# A minibinder against a DUF2726 domain-containing protein

The binder covers a surface of a DUF2726 domain-containing protein from Sphingomonadales, where β-strands meet neighbouring helices and loops and nonpolar side chains lie among polar and charged ones. The binder itself has 81 residues and includes a helix and four strands.

Target sequence: MQGQFSSRALLNKSEAILFSALDKAVIARNPDWQVMAQVSLGEFLASPDKDAYFAVNSKRVDFALMDEHCRVVHAIEYQGTGHHQGSAAARDAVKKEALRKAGIGYHEVVAGHTTPSELRALVEKLVPAG

Starting binder sequence: MSEETYEALMAELQRLVDAAAERLEAKGFERIAVIEGSNSIQVALEDEDGYRAMAFARFREVAPGEYEIQFEIFGFDPDLR

Structure prediction before any mutation:
Amino acid sequence: MQGQFSSRALLNKSEAILFSALDKAVIARNPDWQVMAQVSLGEFLASPDKDAYFAVNSKRVDFALMDEHCRVVHAIEYQGTGHHQGSAAARDAVKKEALRKAGIGYHEVVAGHTTPSELRALVEKLVPAG
Amino acid sequence: MSEETYEALMAELQRLVDAAAERLEAKGFERIAVIEGSNSIQVALEDEDGYRAMAFARFREVAPGEYEIQFEIFGFDPDLR
Repeated sequence: MQGQFSSRALLNKSEAILFSALDKAVIARNPDWQVMAQVSLGEFLASPDKDAYFAVNSKRVDFALMDEHCRVVHAIEYQGTGHHQGSAAARDAVKKEALRKAGIGYHEVVAGHTTPSELRALVEKLVPAG
Repeated sequence: MSEETYEALMAELQRLVDAAAERLEAKGFERIAVIEGSNSIQVALEDEDGYRAMAFARFREVAPGEYEIQFEIFGFDPDLR
């Protein structure tokens, strides 16, 4: 096949709006911190156990908060309305356990329920004032 | 900041992450995602074995009209590979 490639947005529209709001809130709270989107665990976790690494390396978090030392300290998952249930009740236990063992906080933001004020409050709870 | 300054900063971020991504590609990585934030760009990569890396750049205002660029590579250390 003749290969032509183009970039595409990794985030849907709703995720992009949340990303922008998180980015602005974090910078306003502490400019030494940063939010990143669609970050795979393999990009910020390490393990001397190859089996443990490859159990999680391709799993992703929707957003990651990174501190002034470039360490991921919080993961934030964006939950949709839940009408695509599939595994709606089954959150990825392997991913959550890896984050817990790494000392990384796990948080959820629900589409259509989390207000801008609540988002700022979450950021203020998780990010120290700069 | 002016639109011109913003565009220049974003272009510099793009140049930094592209240069890093090209170096990682030379070592067998492929780009799998590009995400642009309001003051940042990140490029995620994966090698054929499944190891992940990311090139990340951002700017911030450190004084009125003065900007600092931060650049990092995660998941890959050329001294260790």

All structures and binding effects described here are computed, and confirming them would take experiments. The starting design cannot be placed on the target with confidence. Each mutant is made from the best design so far and compared with it.

## The loop at position 37 and the central strands

Incorporating lysine in place of the binder's Gly37 is predicted to reduce affinity. Lysine adds a long, charged side chain to a loop position that had none and narrows the backbone angles available there. Neither version has a reliable placement, so no particular contact can be blamed. Glycine stays.

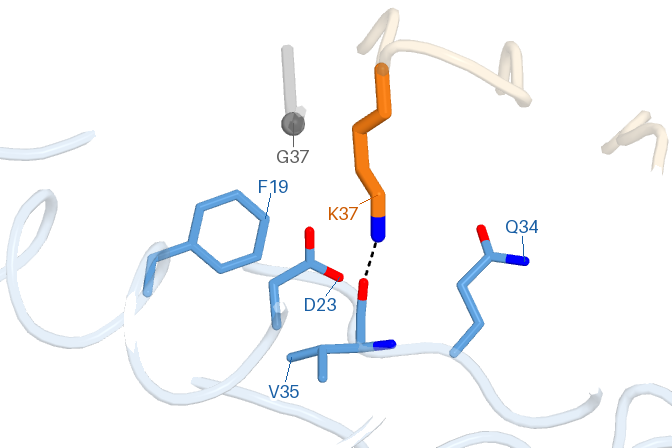
Lysine in place of binder Gly37, near target Phe19, Asp23, Gln34 and Val35, with the old side chain gray, the new one orange and target residues blue, as in all close-ups. In every panel, a dashed line is a polar contact in that particular model; the discussion ignores those that don't recur across predictions.

What the variant with histidine in place of Tyr51 does to predicted binding is essentially nothing. The smaller, more polar ring on the binder's third strand finds no consistent partner on the target. The mutation is not kept.

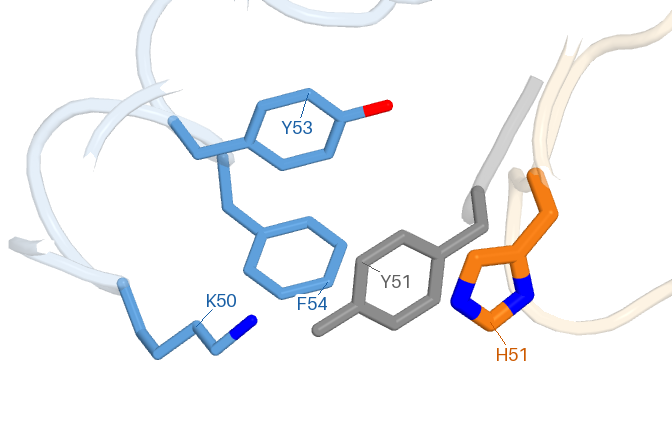
Histidine in place of binder Tyr51, with target Lys50, Tyr53 and Phe54.

The expected consequence of lysine in place of Met54, also on the third strand, is preserved binding. The lysine lies against the target's Glu43 and forms a salt bridge with it. The charges are complementary, yet the pairing brings no clear gain, perhaps because exposed charges are already well satisfied by water. Methionine remains.

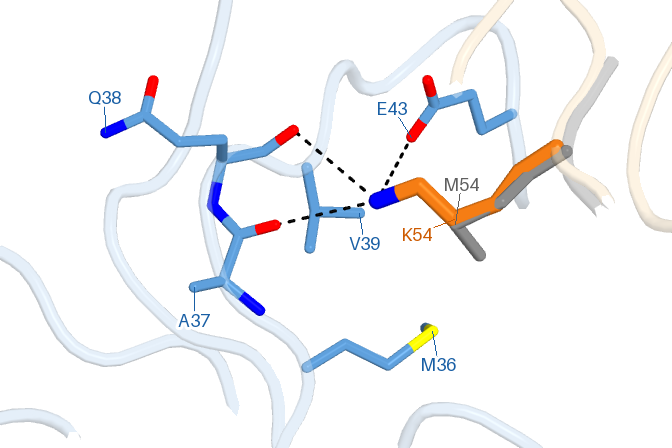
Lysine in place of binder Met54, with target Met36, Gln38, Val39 and Glu43.

Incorporating methionine in place of Arg58 lowers the computed affinity. This third-strand position keeps a long side chain but loses its positive charge and its hydrogen-bond donors. Those groups may matter, although the binding geometry is too uncertain in both designs to show how. Arginine is retained.

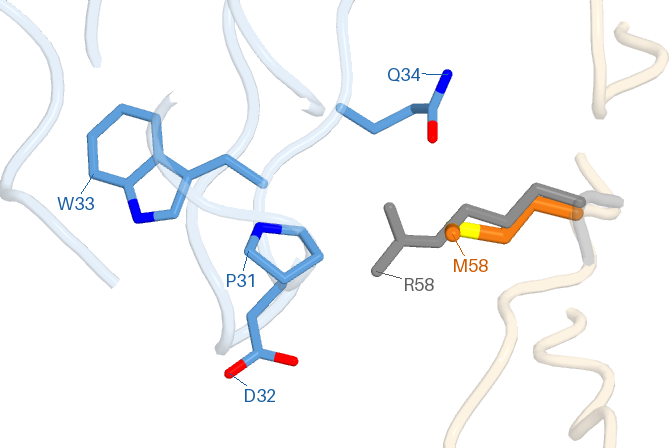
Methionine in place of binder Arg58, with target Pro31, Asp32, Trp33 and Gln34.

The variant with asparagine in place of Tyr51 does almost nothing to modelled binding. The binder still lacks a dependable position on the target, and trading the aromatic ring for a small amide carries no evident cost or benefit at this stage. The starting design stands.

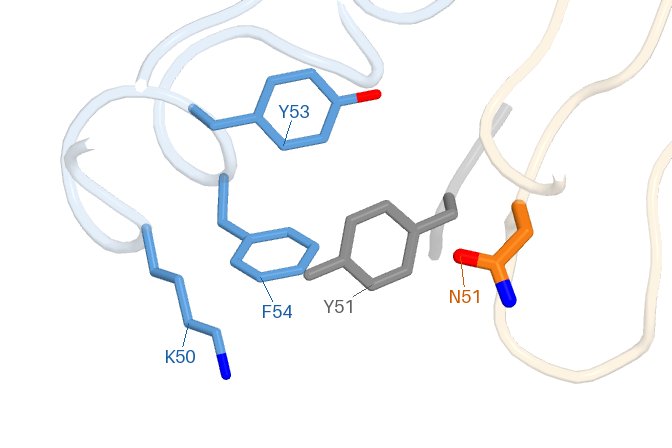
Asparagine in place of binder Tyr51, with target Lys50, Tyr53 and Phe54.

The predicted consequence of leucine in place of Gln42, on the binder's second strand, is weakened binding. Leucine is similar in size to glutamine but cannot form side-chain hydrogen bonds. With neither design docked convincingly, the loss of a polar interaction is only a possible explanation. Glutamine stays.

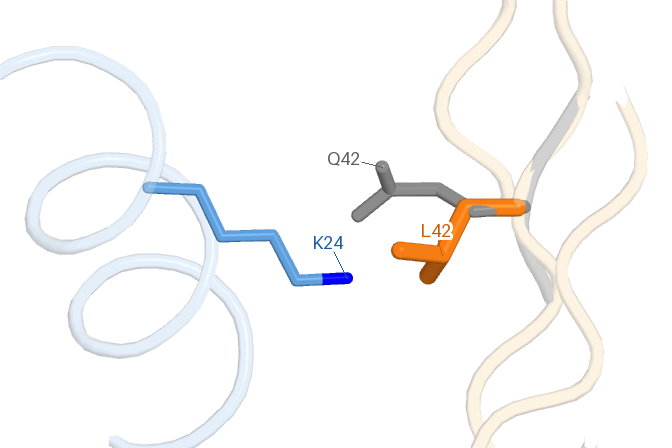
Leucine in place of binder Gln42, with target Lys24 and the earlier binder overlaid on the mutant's pose.

Incorporating isoleucine in place of Tyr51 is expected to reduce affinity, and the mutation is dropped. Histidine and asparagine were tolerated, so loss of the ring alone is an unlikely cause. A branched, wholly nonpolar side chain may suit the position less well, but there are no trustworthy contacts to test this idea against.

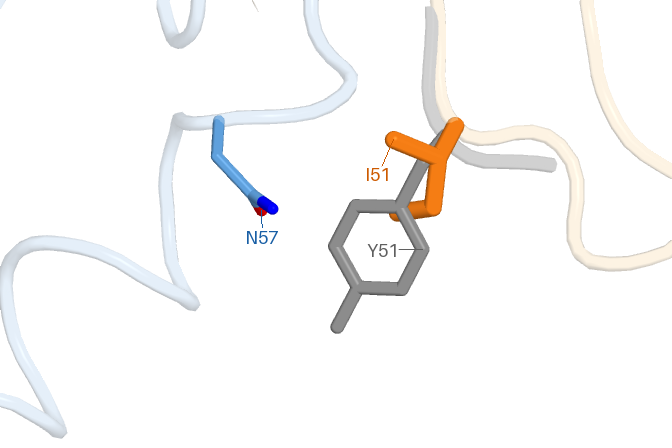
Isoleucine in place of binder Tyr51, with target Asn57 and the earlier binder overlaid on the mutant's pose.

## The first strand and its neighbours

What the variant with phenylalanine in place of Ala33 does to predicted binding is improve it. The binder now takes up a defined position, with the new ring on its first strand resting against the target's Leu10 and Gln38. Phenylalanine reaches much farther than alanine's methyl group and probably anchors the strand by covering nonpolar surface. This mutant becomes the best design so far.

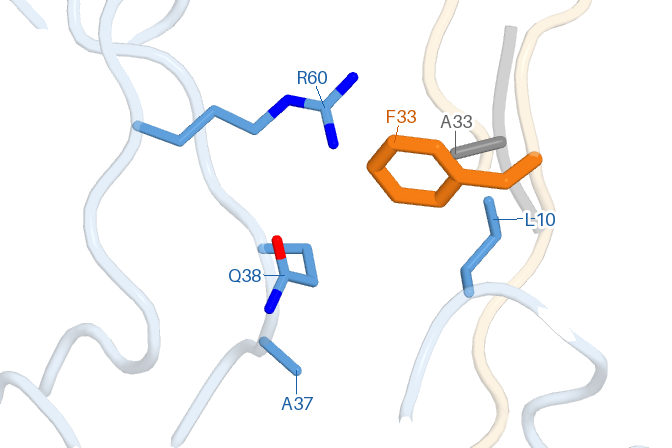
Phenylalanine in place of binder Ala33, with target Leu10, Ala37, Gln38 and Arg60.

The computed consequence of tryptophan in place of Ile41 is weaker binding. The isoleucine, on the second strand, makes no lasting contact with the target, yet the mutant's placement becomes uncertain. The effect may be indirect, with the bulky indole disturbing the binder's own packing. Isoleucine is kept.

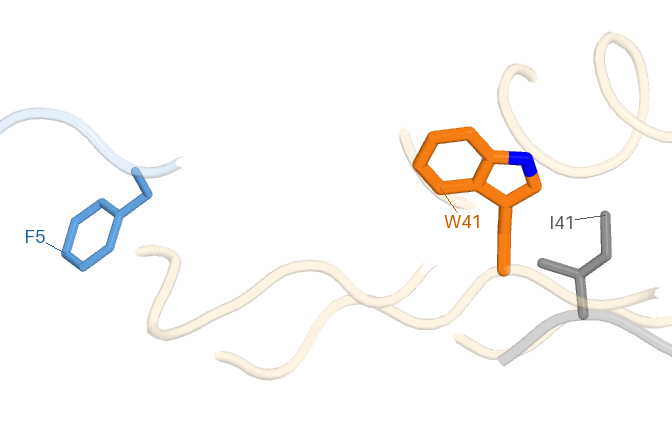
Tryptophan in place of binder Ile41, with target Phe5.

Incorporating alanine in place of Gly37 together with isoleucine in place of Arg58 is predicted to reduce affinity sharply. Beforehand, Gly37 only grazes the target's Phe19, while Arg58 lies against target Asp32 and hydrogen-bonds to the backbone of Asp32 and Trp33. The double mutant has no well-defined binding mode. Isoleucine cannot supply those bonds, and alanine may strain or crowd the loop, but the two effects cannot be separated. Neither mutation is kept.

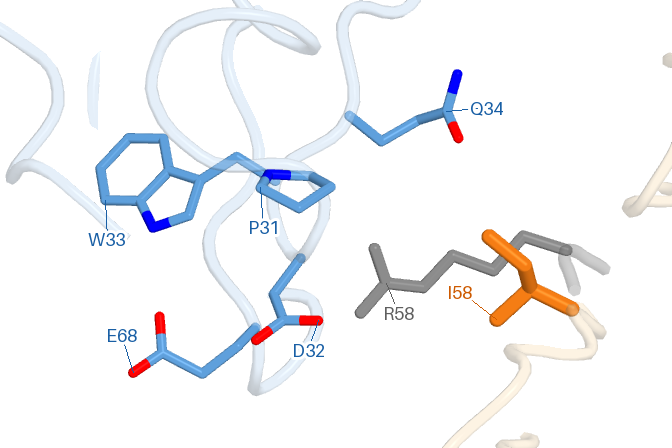
Isoleucine in place of binder Arg58, with target Pro31, Asp32, Trp33, Gln34 and Glu68.

The variant with tyrosine in place of Gly37 greatly reduces modelled binding. The glycine's light touch on target Phe19 gives way to an uncertain placement of the whole binder. Lysine, alanine and tyrosine have all appeared here in poorer mutants, although alanine was not tested alone. The loop probably needs glycine's flexibility or has little room for a side chain, and Gly37 stays.

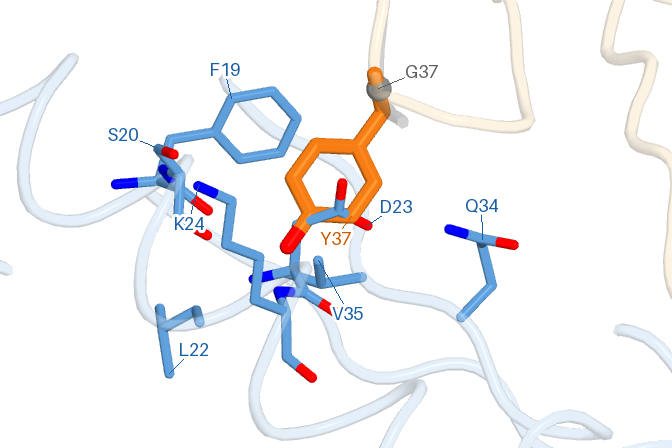
Tyrosine in place of binder Gly37, overlaid on the earlier design's pose, with target Phe19, Ser20, Leu22, Asp23 and Val35.

The expected consequence of leucine in place of Phe33 combined with tyrosine in place of Arg60 is much weaker binding. In the best design so far, Phe33 covers target Leu10 and Gln38, and the binder's Arg60 forms a salt bridge with target Asp32. The mutant shrinks the first side chain, removes the charge of the second and no longer docks reliably. Either change could be responsible, and both are discarded.

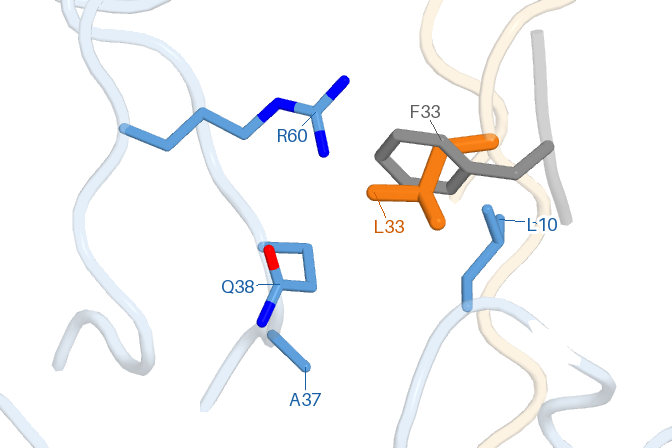
Leucine in place of binder Phe33, overlaid on the earlier design's pose, with target Leu10, Ala37, Gln38 and Arg60.

## The face of the third strand

Incorporating threonine in place of Met54 is predicted to boost affinity greatly. Methionine lies against the target's Met36 and Glu43, whereas threonine hydrogen-bonds to Glu43 through both its backbone and its side chain. A short hydroxyl-bearing residue may let the strand sit closer than the long methionine or lysine allows, although lysine was tested before Phe33 was present.

The binder also shifts. Its Ile35 now meets target Leu11, its Phe74 meets target Met36, and its Arg52 exchanges a hydrogen bond with target Ser40 for one with the backbone of target Gln38. The backbone bond from binder Gly50 to target Asn57 is lost, as is the packing of binder Tyr51 against target Tyr53. The gain probably reflects this whole rearrangement, and Thr54 is carried forward alongside Phe33.

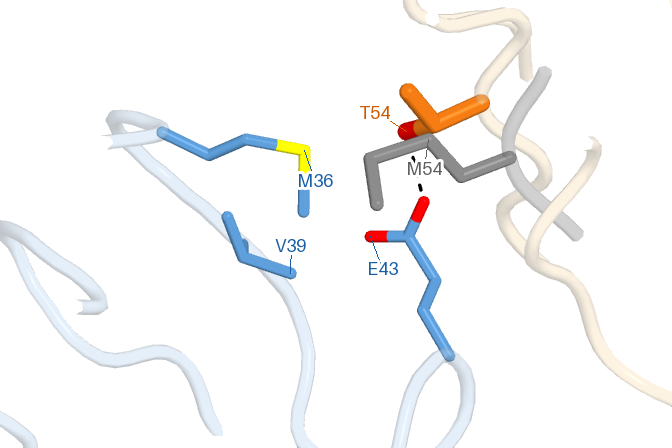
Threonine in place of binder Met54, with target Met36, Val39 and Glu43.

The variant with leucine in place of Phe56 and serine in place of Arg58 severely reduces computed binding. Phe56 sits among the target's Gln34, Met36, Met66 and Cys70, while Arg58 lies along target Asp32 and Gln34 and hydrogen-bonds to the Asp32 backbone. With both side chains smaller, the binder has no dependable placement. Leucine probably fills the patch less fully and serine probably falls short of the target's loop, but their shares of the loss are unknown. Neither is retained.

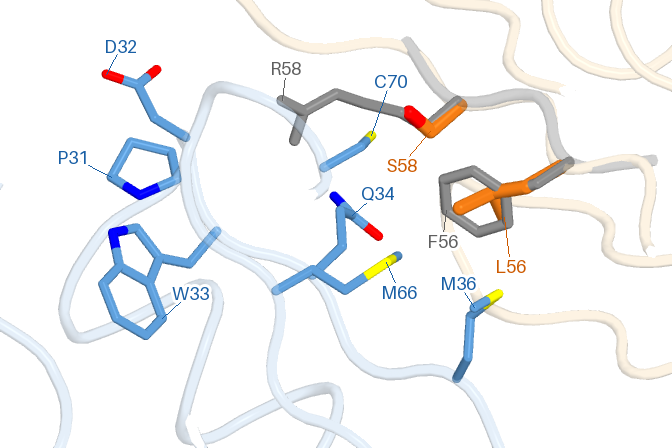
Leucine in place of binder Phe56 and serine in place of Arg58, overlaid on the earlier design's pose, with target Asp32, Gln34, Met36, Met66 and Cys70.

## The helix and the flanking loops

The predicted consequence of valine in place of Leu13 is strengthened binding. Neither residue, in the binder's first helix, makes a steady contact with the target, and the only change noted at the interface is that binder Gln70 no longer rests against target Cys70. The contacts therefore do not explain the gain, which might come from altered packing within the binder. Val13 joins the best design so far.

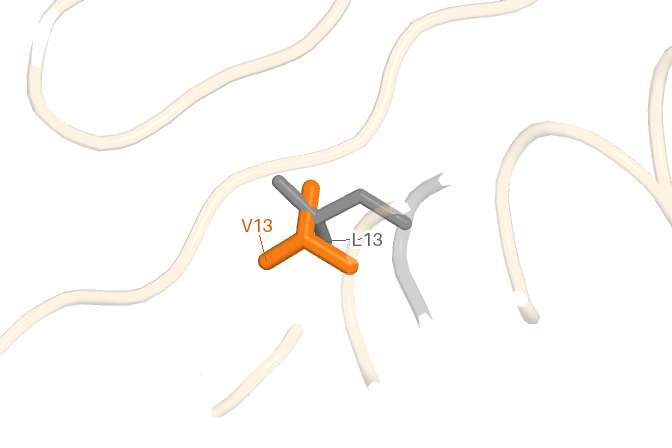
Valine in place of binder Leu13, with no target residue near enough to be drawn.

Incorporating arginine in place of Asn39 and alanine in place of Gly75 is expected to boost affinity. Both are loop positions. Asn39 hydrogen-bonds to the target's Gln34, whereas the longer arginine lies against target Ile27, a nonpolar partner suited to its methylene groups. Ala75, like the glycine before it, only brushes target Gly42 and Glu43, though it may stiffen its loop. Neither mutation is tested alone, so the gain belongs to the pair, and both are kept.

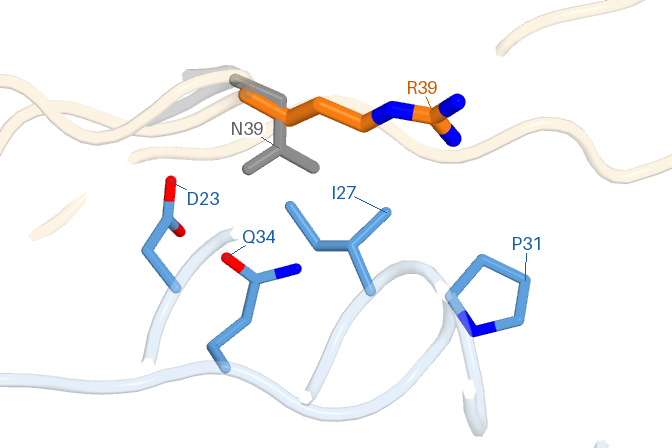
Arginine in place of binder Asn39, with target Asp23, Ile27, Pro31 and Gln34.

## The resulting interface

The best design overall carries Val13, Phe33, Arg39, Thr54 and Ala75. It is predicted to bind far better than the starting design, and its interface is modelled with confidence.

Final binder sequence: MSEETYEALMAEVQRLVDAAAERLEAKGFERIFVIEGSRSIQVALEDEDGYRATAFARFREVAPGEYEIQFEIFAFDPDLR

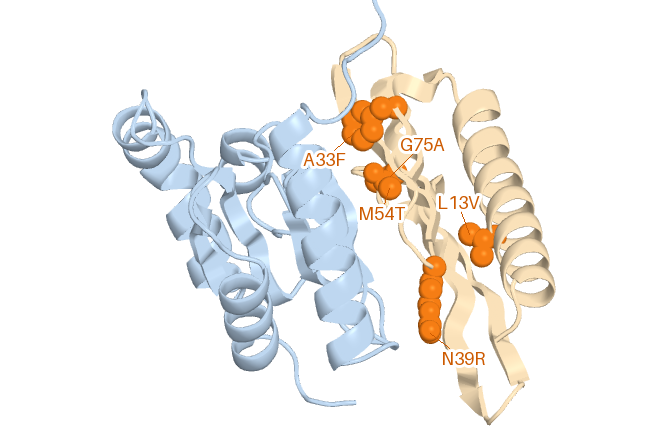
The whole final complex, with the target pale blue, the binder pale orange and side chains that differ from the start shown as orange spheres.

## What the target wants from a binder

The predictions favor a sheet that lays large nonpolar side chains on the target. Binder Phe33 covers target Leu10 and Gln38, and Ile35 beside it meets Leu11, Phe19 and Ala37. Binder Phe56 and Phe74 share the patch around target Met36 and Met66. At one edge, binder Tyr51 and Phe76 rest on target Phe54 and Tyr53, respectively. Of these positions, only 33 shows a predicted gain from an isolated mutation.

Around this packing, the models favor well-placed hydrogen bonds. Position 54 does best with a short hydroxyl side chain facing target Glu43. The target's loop at Asp32 suits long, basic side chains: binder Arg60 forms the salt bridge, and Arg58 bonds to the backbone of target Asp32 and Glu68. Binder Ser38 bonds to target Asp23, while Gln42 and Arg52 bond to the backbone of target Ala37 and Gln38, respectively. Arg52 also lies near the like charge of the target's Arg60, a possible liability that remains untested.

The predictions argue against replacing binder Gly37, putting tryptophan at 41, or placing leucine at 42 or isoleucine at 51. Every mutant lacking Arg58 fares worse, as do the double mutants that shrink Phe33 or Phe56. A new salt bridge alone, as with lysine at 54, need not improve predicted binding. The favored binder combines aromatic packing with polar groups of the right reach and keeps glycine in the loop beside target Phe19.